The site on enamine/imine deaminase considered here poses a problem of mixed chemistry. Nonpolar side chains lie among charged and polar ones, mostly on loops, beside a short strand whose backbone is open to hydrogen bonding. A binder, in this case a nanobody, has to cover the greasy surface without leaving buried polar groups unpaired. All structures and binding effects described here are computed with a model rather than measured.

Target sequence: MLRVISTDKAPAAVGPYSQAIAAGGLLFVSGQIPLNPLTGELATEFEAACKQSLENVLQLVTAGGSSLKNVVKVNIYIRDMGKFAILNEIYSSYFKDHKPARAVVEVSNLPKNAPVEIEAVAVIP

Starting nanobody: EVKLVESGGGLVQPGGSLRLSCAASGFTSRILSMGWYRQTPGKQRDLVADIAKSGYKIYGDSVKGRFTISRDNTKNTVYLQMNSLKPEDTAVYYCAADLDFMSVNQYWGQGTQVTVSS

Modelled complex:
Amino acid sequence: MLRVISTDKAPAAVGPYSQAIAAGGLLFVSGQIPLNPLTGELATEFEAACKQSLENVLQLVTAGGSSLKNVVKVNIYIRDMGKFAILNEIYSSYFKDHKPARAVVEVSNLPKNAPVEIEAVAVIP
Amino acid sequence: EVKLVESGGGLVQPGGSLRLSCAASGFTSRILSMGWYRQTPGKQRDLVADIAKSGYKIYGDSVKGRFTISRDNTKNTVYLQMNSLKPEDTAVYYCAADLDFMSVNQYWGQGTQVTVSS
């Protein structure tokens, strides 16, 4: 059974996609650029942007009935691989001892020229 | 094809104001949003402001409260009102257009220089 997940605690879906979809005991979270859903501001500095994108993902994970410890896959897209060490530090502060499968990929651009976009898959307990 | 023409850049003192304009021409019916991006040497282009056809607006975090984006749909023109300008606002400002709000901009203007200095 397919369930559409929606929350005002993450950026609204403003195109032909959902914030997240639950199906088959899994939750698929759409890529999150660092848009603050309360202020409408896009974080353009890399450290703040990583934090905002991770918060947006975790709000959708929570809205889908899951939690950080149940995240099993994280895909991260950045415009500058030279910032990888900063990304890792912030990422580790969120996931700590939990180690999802992960990819980090450098891309030529992202929506609204965001410095980072993060998507995730979680199990729904 | 879509063409974007910027105007309104220039030299201004700190605390001053400028208004940028971007006129879109050509096959504009598919444009869903237009906006402004800025670039300093050695850095990538960062979002300044974006406005969708619906009026939905996004700002970069460093300019909110000082810059205002607006749109005249009858002229396919967007404007950026820049108030309380700071030296760190010095950059080349590019107009851009996107066929989908959450996609990559497909069309770019040539850029206009804004310089904020005494």

Numbering runs sequentially along each chain and follows no antibody scheme. In the starting model, target Lys112 forms salt bridges with binder Asp50 and Asp98, hydrogen-bonds to Ser33, and lies against Tyr37 and Phe101. Binder Tyr59 and Asp61 pair with the backbone of target Leu42, while CDR3 reaches target Val14, Tyr17, Asn109 and Pro111. Each round applies one or more swaps to the incumbent, the best design so far, and is judged against it.

Round 1 makes the CDR1 swap R30S, which is predicted to be strongly deleterious. Binder Arg30 has no persistent contact with the target, yet the serine variant cannot be placed reliably. The contacts do not explain the loss, and the swap is dropped.

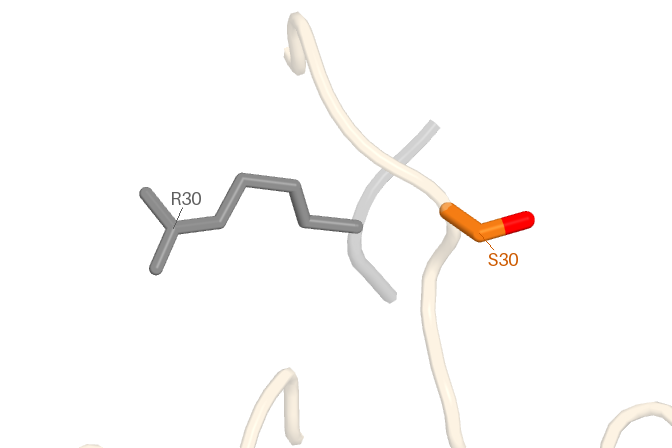
R30S overlaid on the earlier pose, with no target residue near enough to draw; close-ups show the old side chain in gray, the new in orange and target residues in blue. Only one of the repeated predictions is pictured each time, with dashes for its possible hydrogen bonds; the text counts only contacts that most of the models share.

In round 2, D50T in CDR2 ranks far worse. Binder Asp50 rests against target Lys112 and pairs with its charge, whereas the threonine variant yields no trustworthy pose. A neutral side chain probably leaves the enclosed lysine without adequate compensation. The aspartate stays.

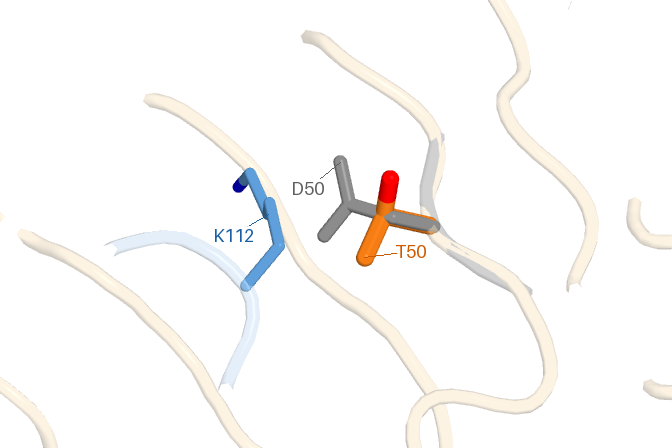
D50T overlaid on the earlier pose, with target Lys112.

Round 3 tests D50Y+S103F+V104A, and the result is computed to be highly unfavorable. Besides the Asp50 salt bridge, the swaps affect CDR3, where Ser103 grazes target Pro111 and Lys112 and Val104 lies against target Asn109. No reliable complex emerges, and the set is discarded. Losing the charge could be enough, although the other swaps may contribute.

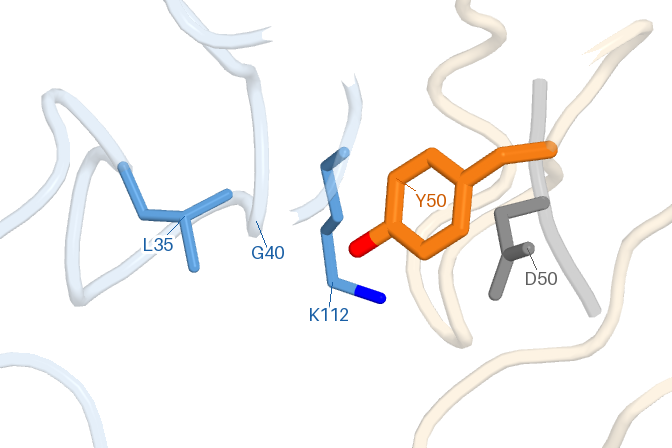
D50Y with target Leu35, Gly40 and Lys112.

The CDR3 swap L99R, in round 4, is predicted to be beneficial. Neither leucine nor arginine consistently touches the target. Elsewhere, binder Ile58 gains contact with target Lys112, and binder Lys64 leaves target Glu41. The benefit is presumably indirect, perhaps through loop conformation. This variant becomes the incumbent.

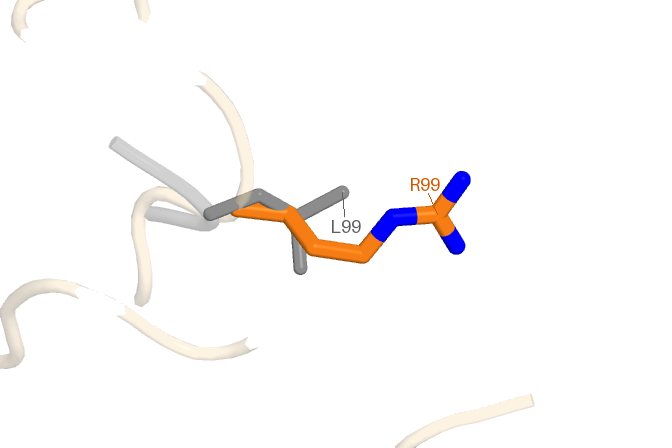
L99R, with no target residue close enough to show.

With M102H in CDR3, round 5 ranks worse and is not kept. Binder Met102 sits against target Tyr17, but histidine finds no stable partner, and binder Val104 loses target Asn109. A new hydrogen bond from binder Gln44 to target Arg79 does not make up the difference. Flexible, nonpolar methionine plausibly fits this surface better than a polar ring.

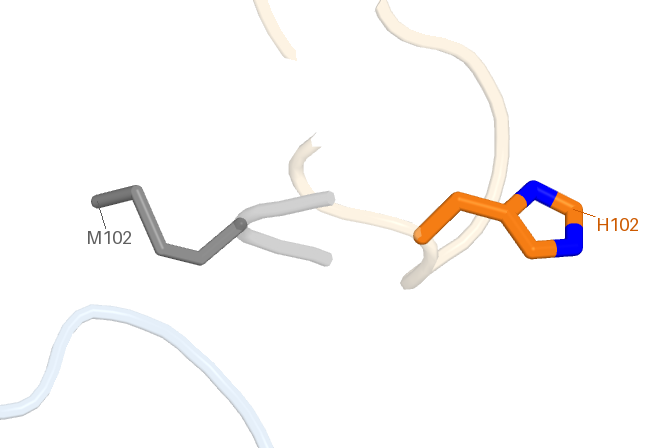
M102H with the old binder overlaid on the new pose and no target residue in range.

Round 6 combines Y59H+M102H+Q106N and is computed to be unfavorable. In CDR2, His59 preserves the backbone hydrogen bonds to target Gly40 and Leu42 and adds contact with target Glu41. Binder His102 retains target Tyr17 this time, while CDR3 position 106 has no lasting contact before or after. Round 5 makes M102H the likely liability, and the incumbent stands.

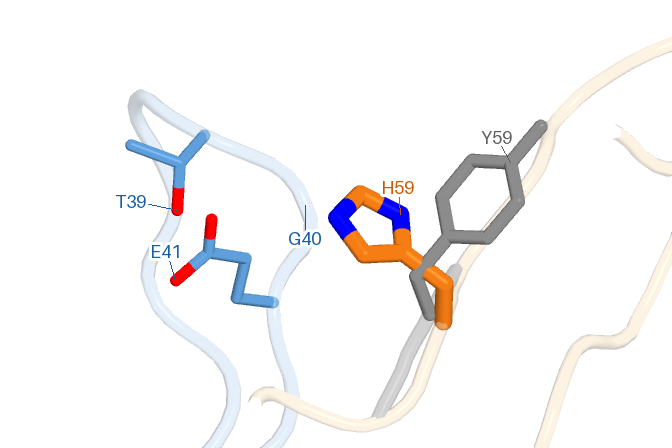
Y59H with target Thr39, Gly40 and Glu41.

Y59H+M102H, in round 7, ranks worse than the incumbent, so the deficit does not require Q106N. The backbone pairing at binder position 59 survives, but His102 loses target Tyr17, and binder Val104 releases target Asn109 and Leu110. Despite a new salt bridge between binder Lys64 and target Glu41, the pair is set aside.

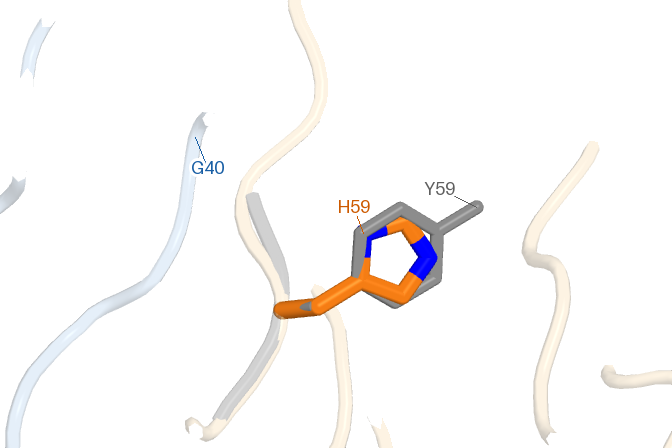
Y59H beside target Gly40.

For round 8, Y59H+D98A is predicted to be beneficial, and both swaps are carried forward. Binder His59 keeps the same backbone bonds as tyrosine. Asp98 in CDR3 by now only brushes target Lys112, and alanine makes no regular contact. Removing a poorly paired carboxylate might lower the cost of shedding water, but this round does not separate the two swaps.

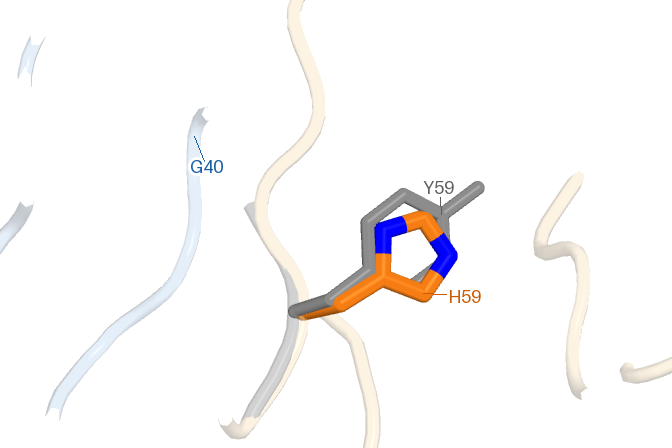
The Y59H swap and target Gly40.

Round 9 introduces N105D in CDR3, which ranks worse. The faint contact of binder Asn105 with target Asn113 disappears, although binder Val104 gains target Pro111. Since the shape hardly changes, an unpartnered negative charge is a plausible cause. Asparagine is retained.

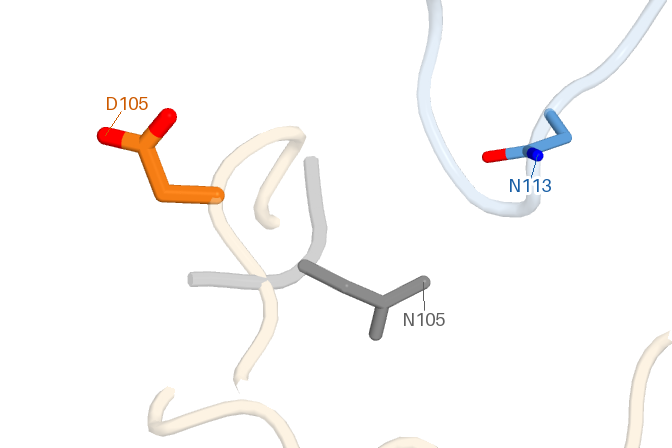
N105D with target Asn113.

In round 10, R30S+L32D+S103A is computed to be favorable and becomes the incumbent. CDR1 positions 30 and 32 have no sustained target contact in either form. At binder position 103, alanine still grazes target Pro111 but no longer Lys112. These small differences do not explain the gain, and no single swap can be credited. R30S, so damaging alone in round 1, evidently depends on its sequence context.

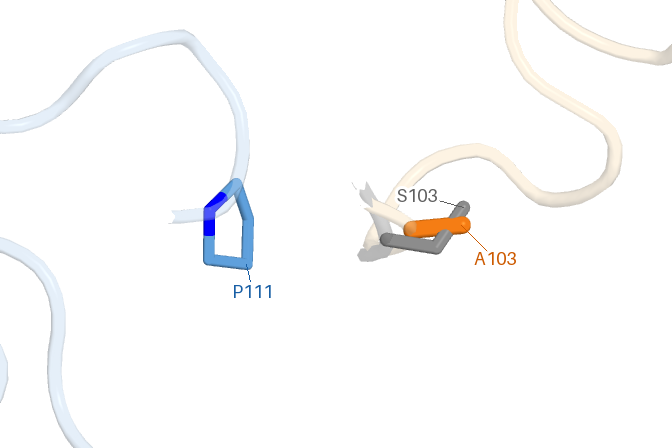
S103A with target Pro111.

Y56I+A103I is predicted to be neutral in round 11. Isoleucine at CDR2 position 56 covers target Val14, as tyrosine does. Binder Ile103 lightly touches target Pro111 and Lys112, while binder Met102 loses Pro111. Nonpolar contact seems merely redistributed, and the incumbent is unchanged.

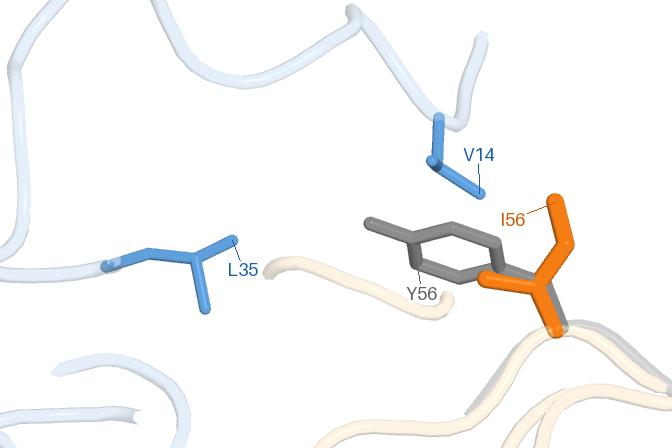
Y56I with target Val14 and Leu35.

Round 12 tries S33E+V104R, which ranks worse. In CDR1, Glu33 replaces the serine's hydrogen bond to target Lys112 with a salt bridge. Binder Arg104 keeps target Leu110, trades Asn109 for Pro111 and pairs with target Glu117. The new ion pairs may not repay the cost of desolvating and accommodating larger, charged side chains. Neither swap is kept.

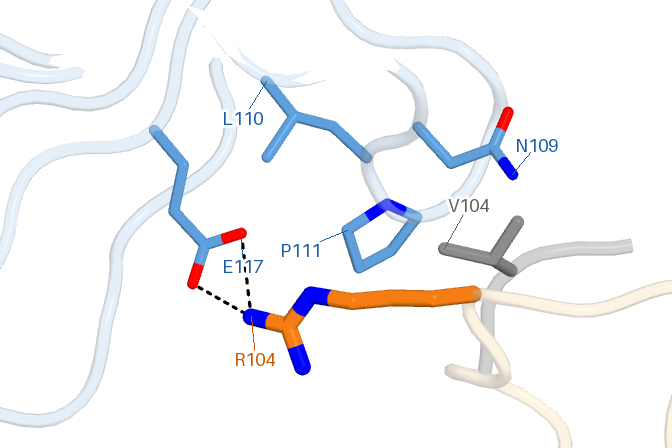
V104R with target Asn109, Leu110, Pro111 and Glu117.

The round 13 set, Y56R+I58T+N105Q, is predicted to be deleterious. Binder Arg56 still meets target Val14, and Gln105 hydrogen-bonds to target Asn113 and the Lys112 backbone. In CDR2, Thr58 gains a hydrogen bond to Lys112 but gives up the isoleucine's contact with target Leu35. Meanwhile Lys112 loses its hydrogen bond with binder Ser33 and its packing against Asp50, and binder His59 loses its bond to target Gly40. The added polar contacts appear to come at the expense of established ones, and the set is rejected.

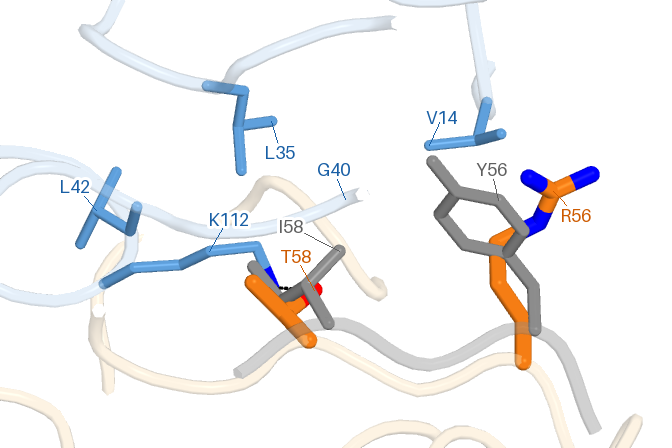
Y56R+I58T with target Val14, Leu35, Gly40, Leu42 and Lys112.

Round 14 makes the reversion H59Y, which ranks about the same, so His59 remains. Either residue bonds to target Gly40 and Leu42 through its backbone, which would explain the indifference. By inference, D98A is the likelier source of the gain in round 8, though the background has since changed.

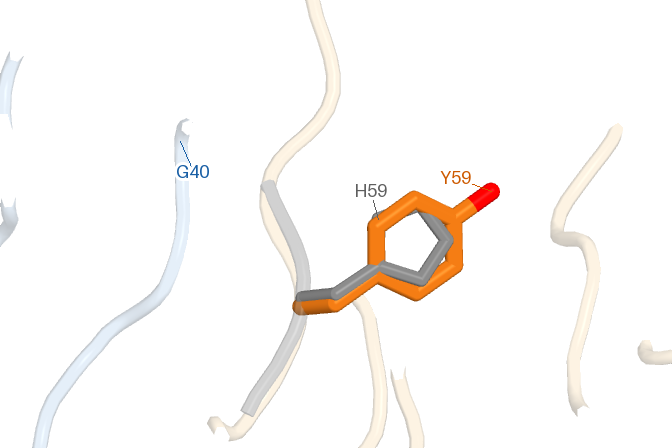
H59Y with target Gly40.

In round 15, H59Y+M102F+A103S is computed to be unfavorable and is dropped. The strand pairing holds. Binder Phe102 keeps target Ile33 and Pro111 and reaches Val14 and Lys112, but loses Tyr17. Binder Ser103 has no stable contact, and framework Trp108 parts from target Asn113. With H59Y neutral alone, suspicion falls on the rigid phenyl ring, the restored serine or both.

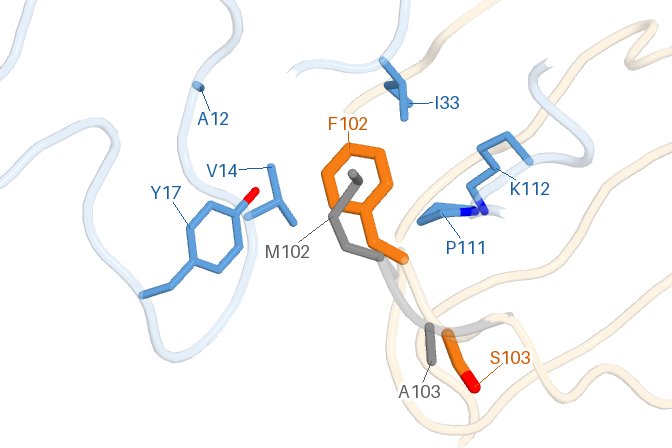
M102F+A103S with target Ala12, Val14, Tyr17, Ile33, Pro111 and Lys112.

D50S, the round 16 swap, ranks far worse. Serine loses both the salt bridge and the packing with target Lys112, and the nanobody shifts, separating its Lys64 from target Glu41 and its Trp108 from target Asn113. Together with the threonine and tyrosine variants, this points to a need for the carboxylate, which is retained.

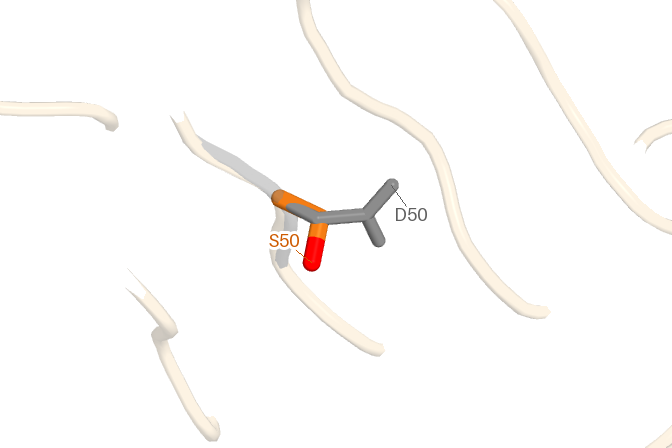
D50S with the old binder overlaid on the new pose and no target residue near enough to draw.

Round 17 applies I58K+H59W+N105S, predicted to be strongly deleterious. In the incumbent, Ile58 lies against target Leu35 and Lys112, His59 pairs with the target strand, and Asn105 skims target Asn113. The variant has no dependable pose and is discarded. Repulsion between the new lysine and Lys112 is one possibility, but the swaps are not tested separately.

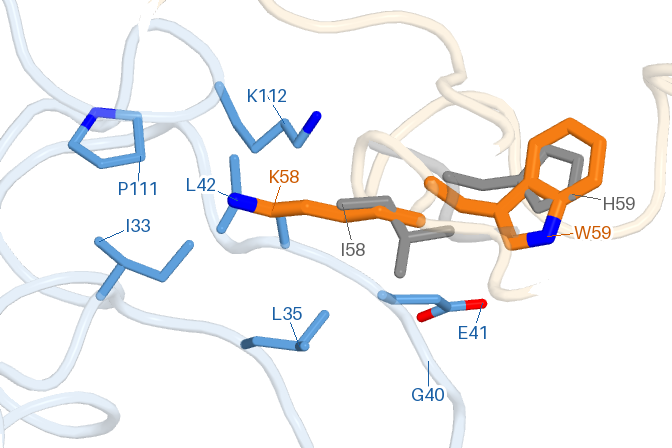
I58K+H59W overlaid on the earlier pose, with target Ile33, Leu35, Gly40, Glu41, Leu42, Pro111 and Lys112.

The best design overall is that of round 10, carrying R30S+L32D+Y59H+D98A+L99R+S103A. It ranks far better than the start, and its interface is predicted with confidence.

Final sequence: EVKLVESGGGLVQPGGSLRLSCAASGFTSSIDSMGWYRQTPGKQRDLVADIAKSGYKIHGDSVKGRFTISRDNTKNTVYLQMNSLKPEDTAVYYCAAARDFMAVNQYWGQGTQVTVSS

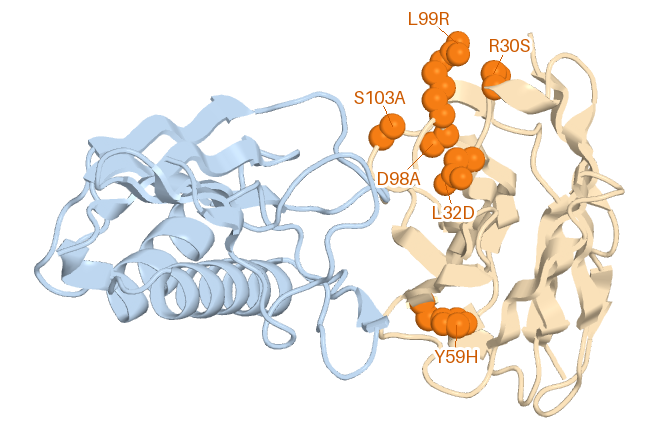
The whole final complex, with the target in pale blue, the binder in pale orange and side chains that differ from the start as orange spheres.

The predictions favor a binder organized around target Lys112, with aspartate at binder position 50 to pair its charge, serine at 33 to hydrogen-bond, and Tyr37, Ile58 and Phe101 to enclose it. A second anchor is backbone pairing from binder positions 59 and 61 to the target strand at Gly40 and Leu42, with histidine or tyrosine equally acceptable at 59. Nonpolar surfaces cover the target's loops: Met102 on Tyr17, Ile33 and Pro111, Val104 on Asn109 and Leu110, and tyrosine or isoleucine at 56 on Val14.

The models disfavor removing the charge at binder position 50, histidine at 102 and aspartate at 105. Less certainly, because they occur only in combinations, they also disfavor phenylalanine at 102, polar or cationic residues at 58, and added charges at 33 and 104. Extra hydrogen bonds and salt bridges do not by themselves improve predicted binding. The favored designs keep the central contacts intact and change side chains that touch the target little or not at all.